The target was a GNAT family acetyltransferase from an Oscillospiraceae bacterium. The site comprised its N-terminal loop, a neighbouring strand, and a C-terminal helix bearing both hydrophobic and charged side chains.

Target sequence: MINGYDFPEISYFEQGNIYTGCKGNEFRYRIAPEDKKLKASVWYEDLCYEKCHIDSEEFFEMTNEDLVKAIEWIFSKQK

Starting nanobody: QVQLQESGGGLVQAGGSLRLSCAASGNSSSLLLMGWYRQAPGKEREFVAAITYRGVTGYADSVKGRFTISRDNAKNTVYLQMNSLKPEDTAVYYCASILGSYWGQGTQVTVSS

Predicted complex (target, then binder):
Amino acid sequence: MINGYDFPEISYFEQGNIYTGCKGNEFRYRIAPEDKKLKASVWYEDLCYEKCHIDSEEFFEMTNEDLVKAIEWIFSKQK
Amino acid sequence: QVQLQESGGGLVQAGGSLRLSCAASGNSSSLLLMGWYRQAPGKEREFVAAITYRGVTGYADSVKGRFTISRDNAKNTVYLQMNSLKPEDTAVYYCASILGSYWGQGTQVTVSS
Repeated sequence: MINGYDFPEISYFEQGNIYTGCKGNEFRYRIAPEDKKLKASVWYEDLCYEKCHIDSEEFFEMTNEDLVKAIEWIFSKQK
Repeated sequence: QVQLQESGGGLVQAGGSLRLSCAASGNSSSLLLMGWYRQAPGKEREFVAAITYRGVTGYADSVKGRFTISRDNAKNTVYLQMNSLKPEDTAVYYCASILGSYWGQGTQVTVSS
């Protein structure tokens, strides 16, 4: 469910960095800064963000609390 | 700064149960995502379970249905209830503040056949 070794805290995103991950072959997710918020994206293809069909996106505030909410949202989308 | 102290490990027969505790202190923002990891001798540390400050949980497939993570926010304590233990569950179990990358010293769990 959660990639516990690599989840960065909010400062990673405040610096403009993007985080991506997967569960199995066909569930992929991305968290990226956009307009001082976090944009979380999920899709169900073994393709990178630029080539996939995005299933869902959601915005969260740039805080550690909302980063955790974004993580919760991502894993609620697993099938 | 976060301090994590595990307890509750020990020797148990296969099929038995143990409950691990993790007392946490320090910066509350570092406690937003807590979890348990384990490492058997000669193997890589692996994820076991996690719980968010809102109580949302997640589990590794190998423990799903047998282990339950919970937390008591008033006591800053995280628990791992381990049921139906197998020899393969033998490992040192570590409490972790996942976002902060803080780890406890570990508690040994040994499951005999």

All structures and outcomes described here were computed predictions, not assay measurements. Numbering is sequential along each chain, without an antibody scheme.

Initially, binder L32 in CDR1 and T52, Y53, R54 and V56 in CDR2 lay against the target helix, while framework Y37 and CDR3 L99 met the loop. Each candidate was made from, and compared with, the best design so far, termed the incumbent. All swaps were in the binder.

The first candidate was L33T+Y53F+G58L. L33 in CDR1 had grazed target I71, Y53 had contacted target E65 and V68 and hydrogen-bonded to the E65 backbone, and G58 in CDR2 had lacked a stable partner. It ranked far lower, with no reliable pose. Losing the tyrosine hydroxyl may have contributed, but the swaps could not be separated.

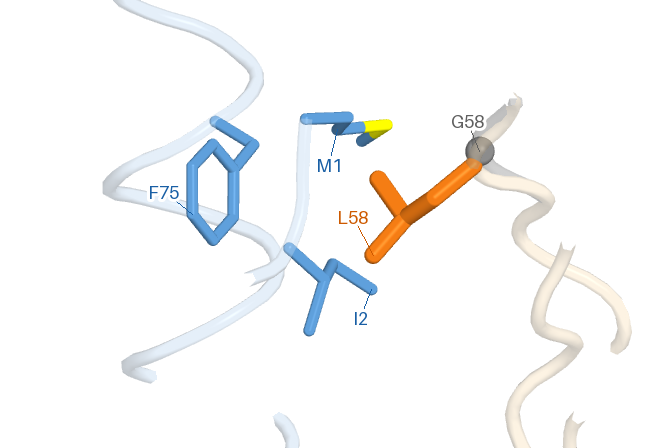
G58L overlaid on the earlier pose near target M1, I2 and F75, with the old side chain gray, the new one orange and target residues blue. Dashes in these pictures mark polar contacts in a single prediction; some don't hold up in repeat predictions, and the text doesn't count them.

S28P+S30D+G58Q changed two CDR1 serines and the same glycine, none in steady contact with the target. The modelled interaction became stronger, making this the incumbent. Q58 lay against target Y5 and F75 and hydrogen-bonded to Q78 and the F75 backbone, while P28 and D30 remained unengaged. In the framework, R45 and F47 gained backbone hydrogen bonds with target N3, and D61 a salt bridge with target K23. Glutamine plausibly supplied reach and an amide that glycine lacked, although its contribution was not isolated.

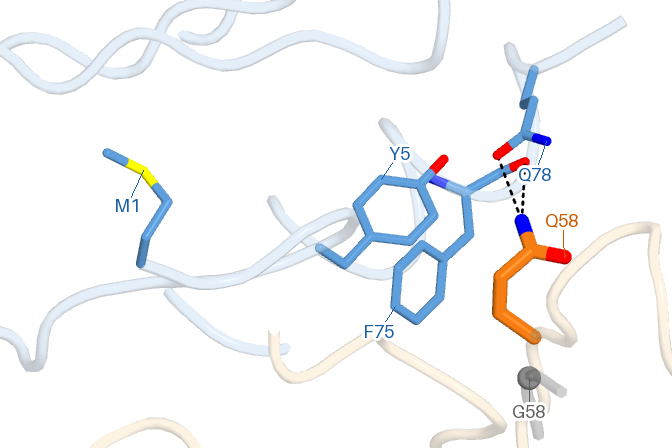
G58Q with target M1, Y5, F75 and Q78.

P28I+Q58I+G100S replaced that glutamine, the partner of target Y5, F75 and Q78, along with two noncontacting residues in CDR1 and CDR3. The candidate ranked lower. It adopted a different pose, with I58 against target E9, N64 and V68, perhaps because isoleucine could not make the amide's hydrogen bonds.

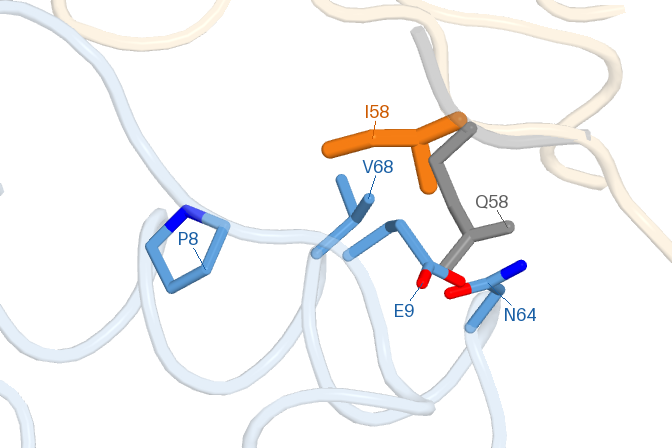
Q58I with target P8, E9, N64 and V68, the old binder overlaid on the new pose.

L99V shortened a CDR3 leucine that contacted target F7, E9 and L67 and shared a backbone hydrogen bond with E9. The modelled interaction weakened greatly, and no dependable pose emerged. Valine probably fell short of the hydrophobic surface that leucine reached.

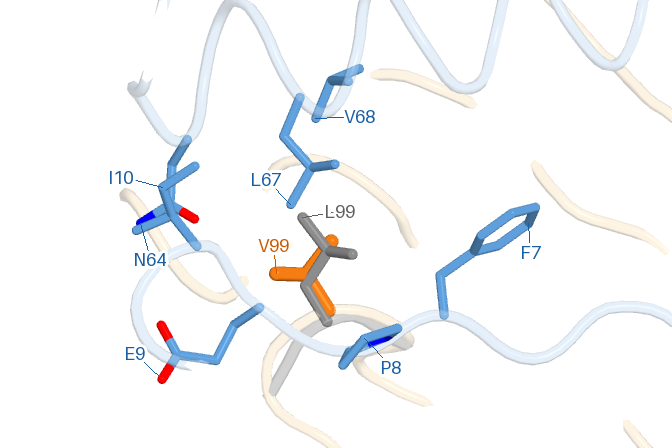
L99V on the earlier pose, with target F7, P8, E9, I10, N64, L67 and V68.

T52I altered a CDR2 threonine that rested on target V68 and E72 and hydrogen-bonded to the latter. This candidate ranked far lower and could not be placed confidently. A larger side chain without a hydroxyl presumably suited the glutamate poorly.

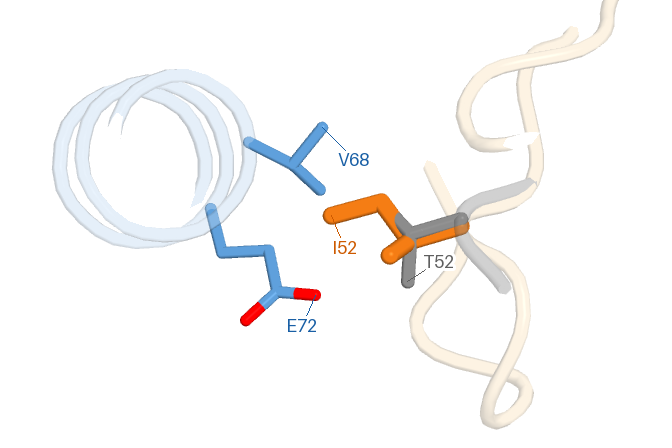
T52I on the earlier pose, with target V68 and E72.

L32M+L33I+V56I changed residues along the target helix, where L32 touched target N64, E65 and V68, L33 touched I71, and V56 touched E72. A much weaker modelled interaction followed. In a shifted pose, M32 kept only V68, I33 added V68, and I56 retained E72. Binder Q58, D61 and L99 lost their links to target Q78, K23 and E9, respectively, suggesting that reshaped helix packing disturbed distant contacts.

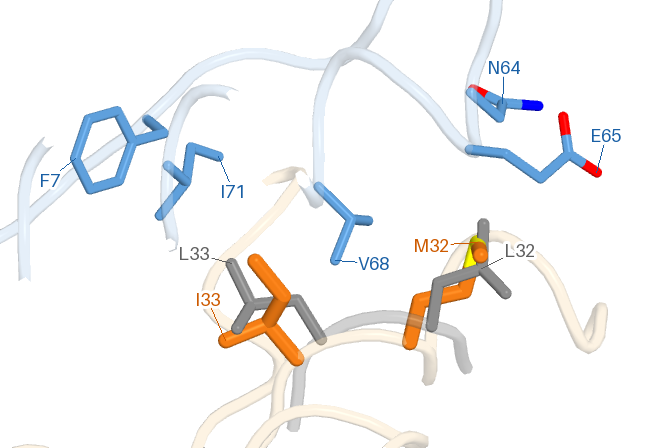
L32M+L33I with target F7, N64, E65, V68 and I71.

L33I was then made alone, at the leucine touching target I71. It ranked far below the incumbent. I33 moved to target Y5 and V68 as the pose shifted. CDR2 gained contacts with target Y5, E72 and F75, but binder L32 lost target N64, and Y37 lost target I2 and its bond to the Y5 backbone. Branching nearer the backbone may have changed how the binder sat.

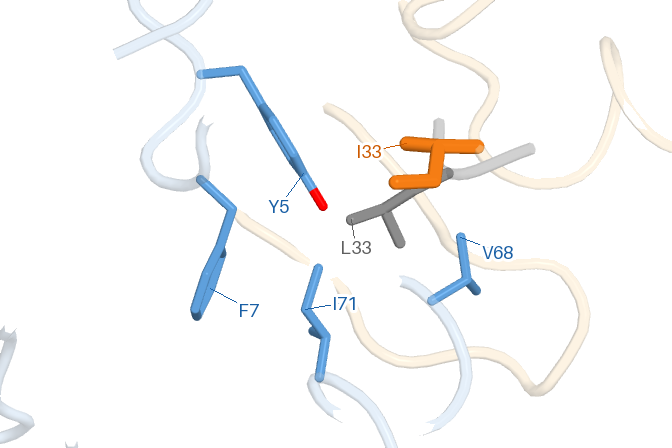
L33I with target Y5, F7, V68 and I71.

T52S removed a methyl group from the threonine contacting target V68 and E72. The modelled interaction was much weaker, without a credible pose. Since serine retained a hydroxyl and isoleucine retained branching, the position appeared to need both features of threonine.

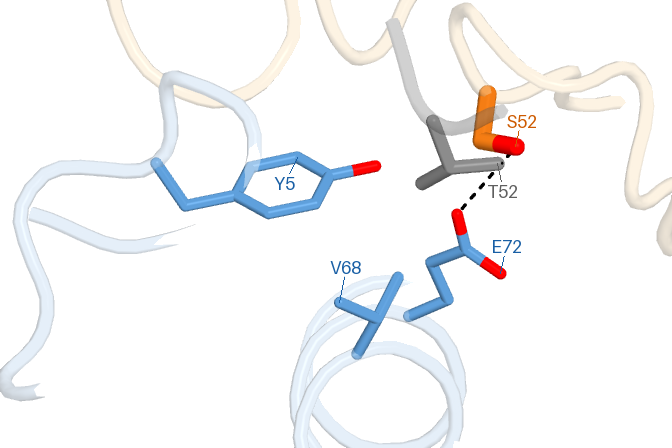
T52S with target Y5, V68 and E72.

S29K replaced a CDR1 serine that only brushed target N64. The candidate ranked higher and became the incumbent. K29 likewise only brushed N64, while binder L32 lost target E65, Q58 lost its bond to Q78, and L99 lost its packing against E9. These contacts did not explain the gain, though a positive charge might have suited the acidic surroundings.

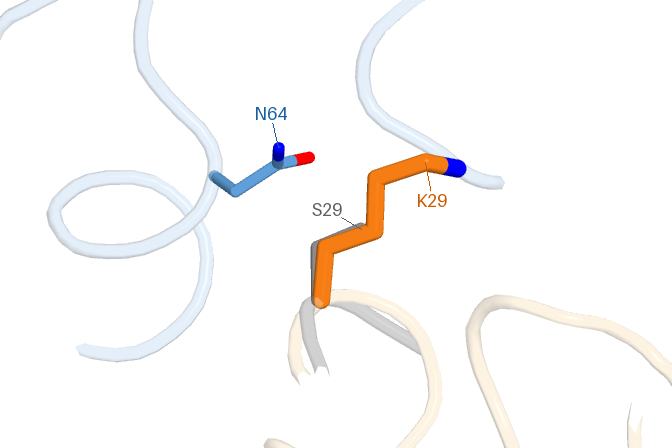
S29K with target N64.

L33I was repeated on this background, where the leucine still met target I71. The modelled interaction weakened. I33 touched both V68 and I71 of the target, but binder R45 lost target I2, again suggesting that side-chain shape here influenced framework placement.

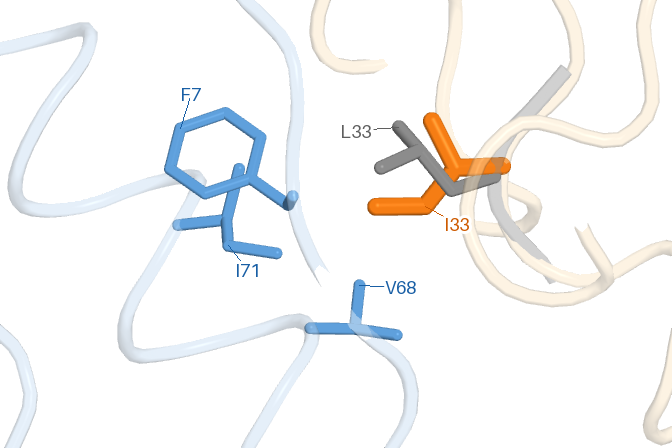
L33I with target F7, V68 and I71.

L33T+Q58M+L99I spanned the CDRs, where L33 met target I71, Q58 met Y5 and F75, and L99 met F7 and L67. The combination ranked far lower, and its pose was uncertain. Loss of the amide's bond to the F75 backbone or reshaping of either leucine could have been responsible.

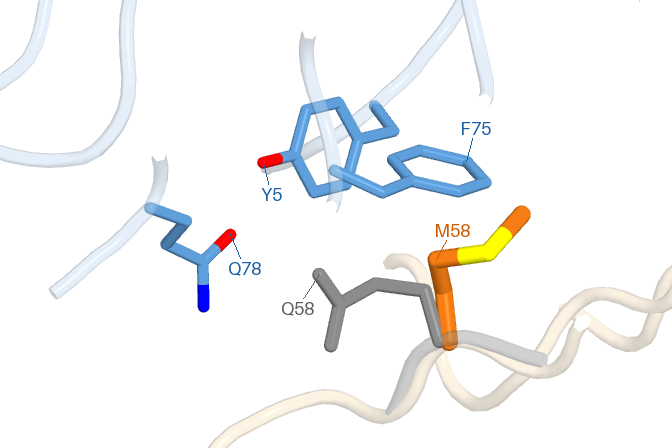
Q58M on the earlier pose, with target Y5, F75 and Q78.

K29Y put an aromatic ring in place of the lysine grazing target N64. The modelled interaction became far weaker, with no reliable pose. So marginal a contact offered little explanation, although the lost charge or the ring's bulk may have mattered.

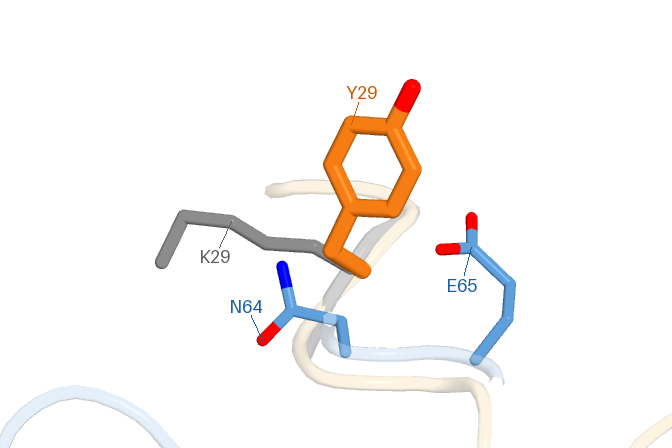
K29Y on the earlier pose, with target N64 and E65.

D30S+Q58E+G100S altered two noncontacting residues and the glutamine lying on target Y5 and F75. It ranked much lower. Both serines grazed target E9, and E58 kept the aromatic contacts but exchanged the F75 backbone bond for a salt bridge with target K23. Binder Y59 also bonded to K23, while E46 lost target N3. Glutamate's inability to donate a hydrogen bond may have outweighed the new pairing, though the other swaps confounded this reading.

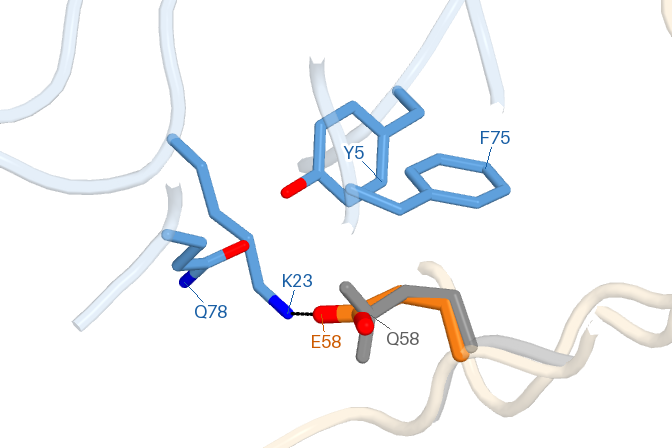
Q58E with target Y5, K23, F75 and Q78.

L99K introduced a charge where leucine lay against target F7 and L67. The modelled interaction weakened sharply, leaving the pose unresolved. Burying an ammonium group against those nonpolar side chains was probably costly.

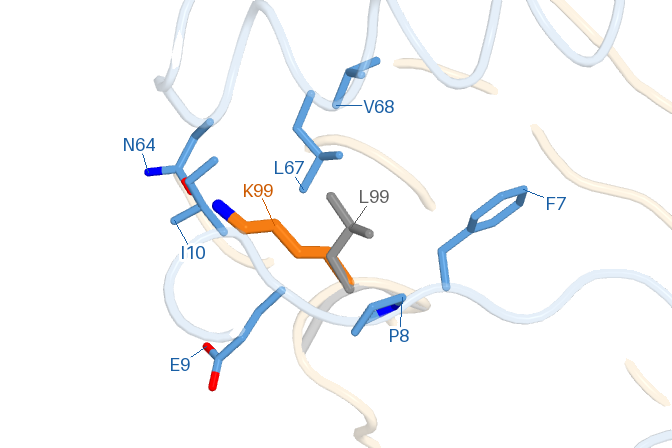
L99K on the earlier pose, with target F7, P8, E9, I10, N64, L67 and V68.

In Y53L+V56N+I98Y, the original tyrosine had contacted target E65 and V68, the valine E72, and the CDR3 isoleucine, lightly, D6 and F7. This candidate ranked far lower and lacked a trustworthy pose. Reduced helix packing and crowding at the loop were both possible causes.

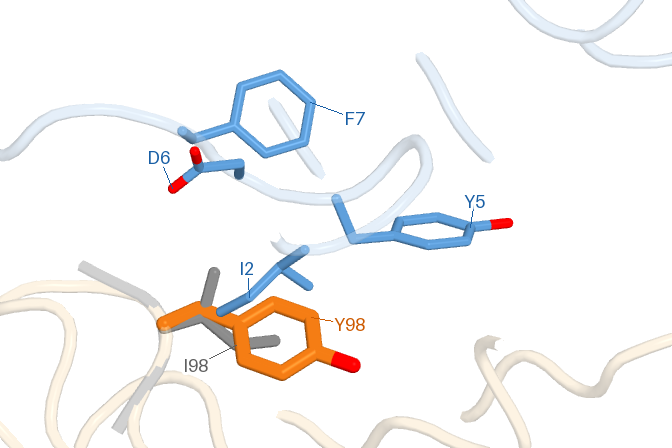
I98Y with target I2, Y5, D6 and F7.

L32Y+A50G+I98P replaced the leucine on target N64 and V68, a CDR2 alanine on target F75, and the isoleucine skimming target D6 and F7. The modelled interaction was far weaker, and no pose was convincing. Added bulk, a missing methyl group or a constrained CDR3 backbone might each have contributed.

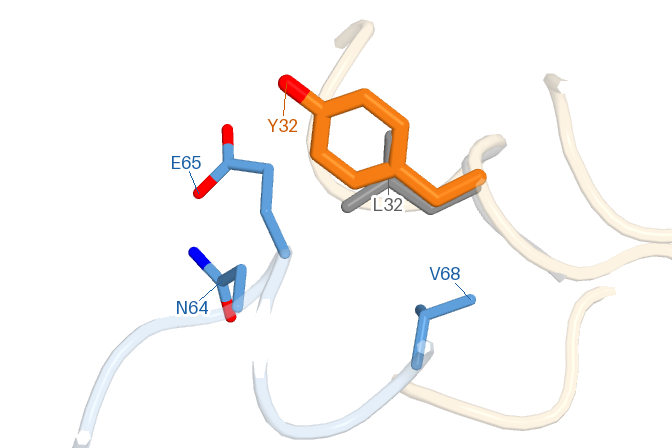
L32Y on the earlier pose, with target N64, E65 and V68.

The best design overall carried S28P+S29K+S30D+G58Q. It ranked far higher than the start, and its interface was confidently predicted.

Final sequence: QVQLQESGGGLVQAGGSLRLSCAASGNPKDLLLMGWYRQAPGKEREFVAAITYRGVTQYADSVKGRFTISRDNAKNTVYLQMNSLKPEDTAVYYCASILGSYWGQGTQVTVSS

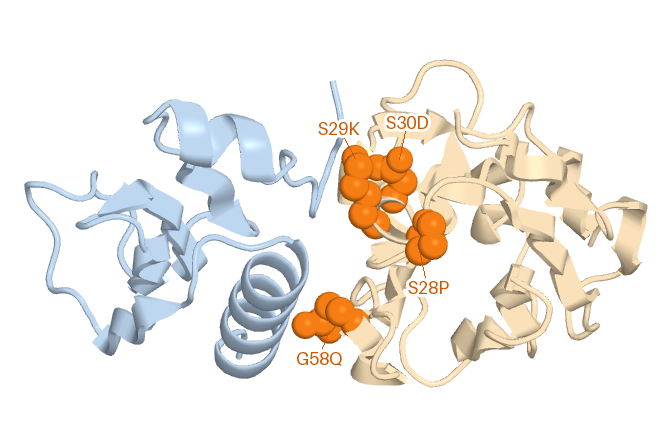
The final complex, with the target pale blue, the binder pale orange and side chains differing from the start as orange spheres.

Taken together, the predictions favored a binder that engaged both helix and loop. Along the helix, they favored L32 and Y53 over target V68, L33 on I71, and T52, R54 and V56 around E72, with threonine supplying a hydrogen bond and arginine a salt bridge. Binder position 58 was best served by a neutral amide beside target Y5 and F75, position 99 by leucine against F7 and L67, and peripheral position 29 by lysine. Framework Y37, E44 to F47 and W103 held the target's N-terminal segment, and D61 paired with target K23, although none was varied. The predictions argued against isoleucine at 33, serine or isoleucine at 52, valine or lysine at 99, and tyrosine at 29. Even conservative swaps were costly at 33, 52 and 99, suggesting that this site required a close match of shape as well as polarity.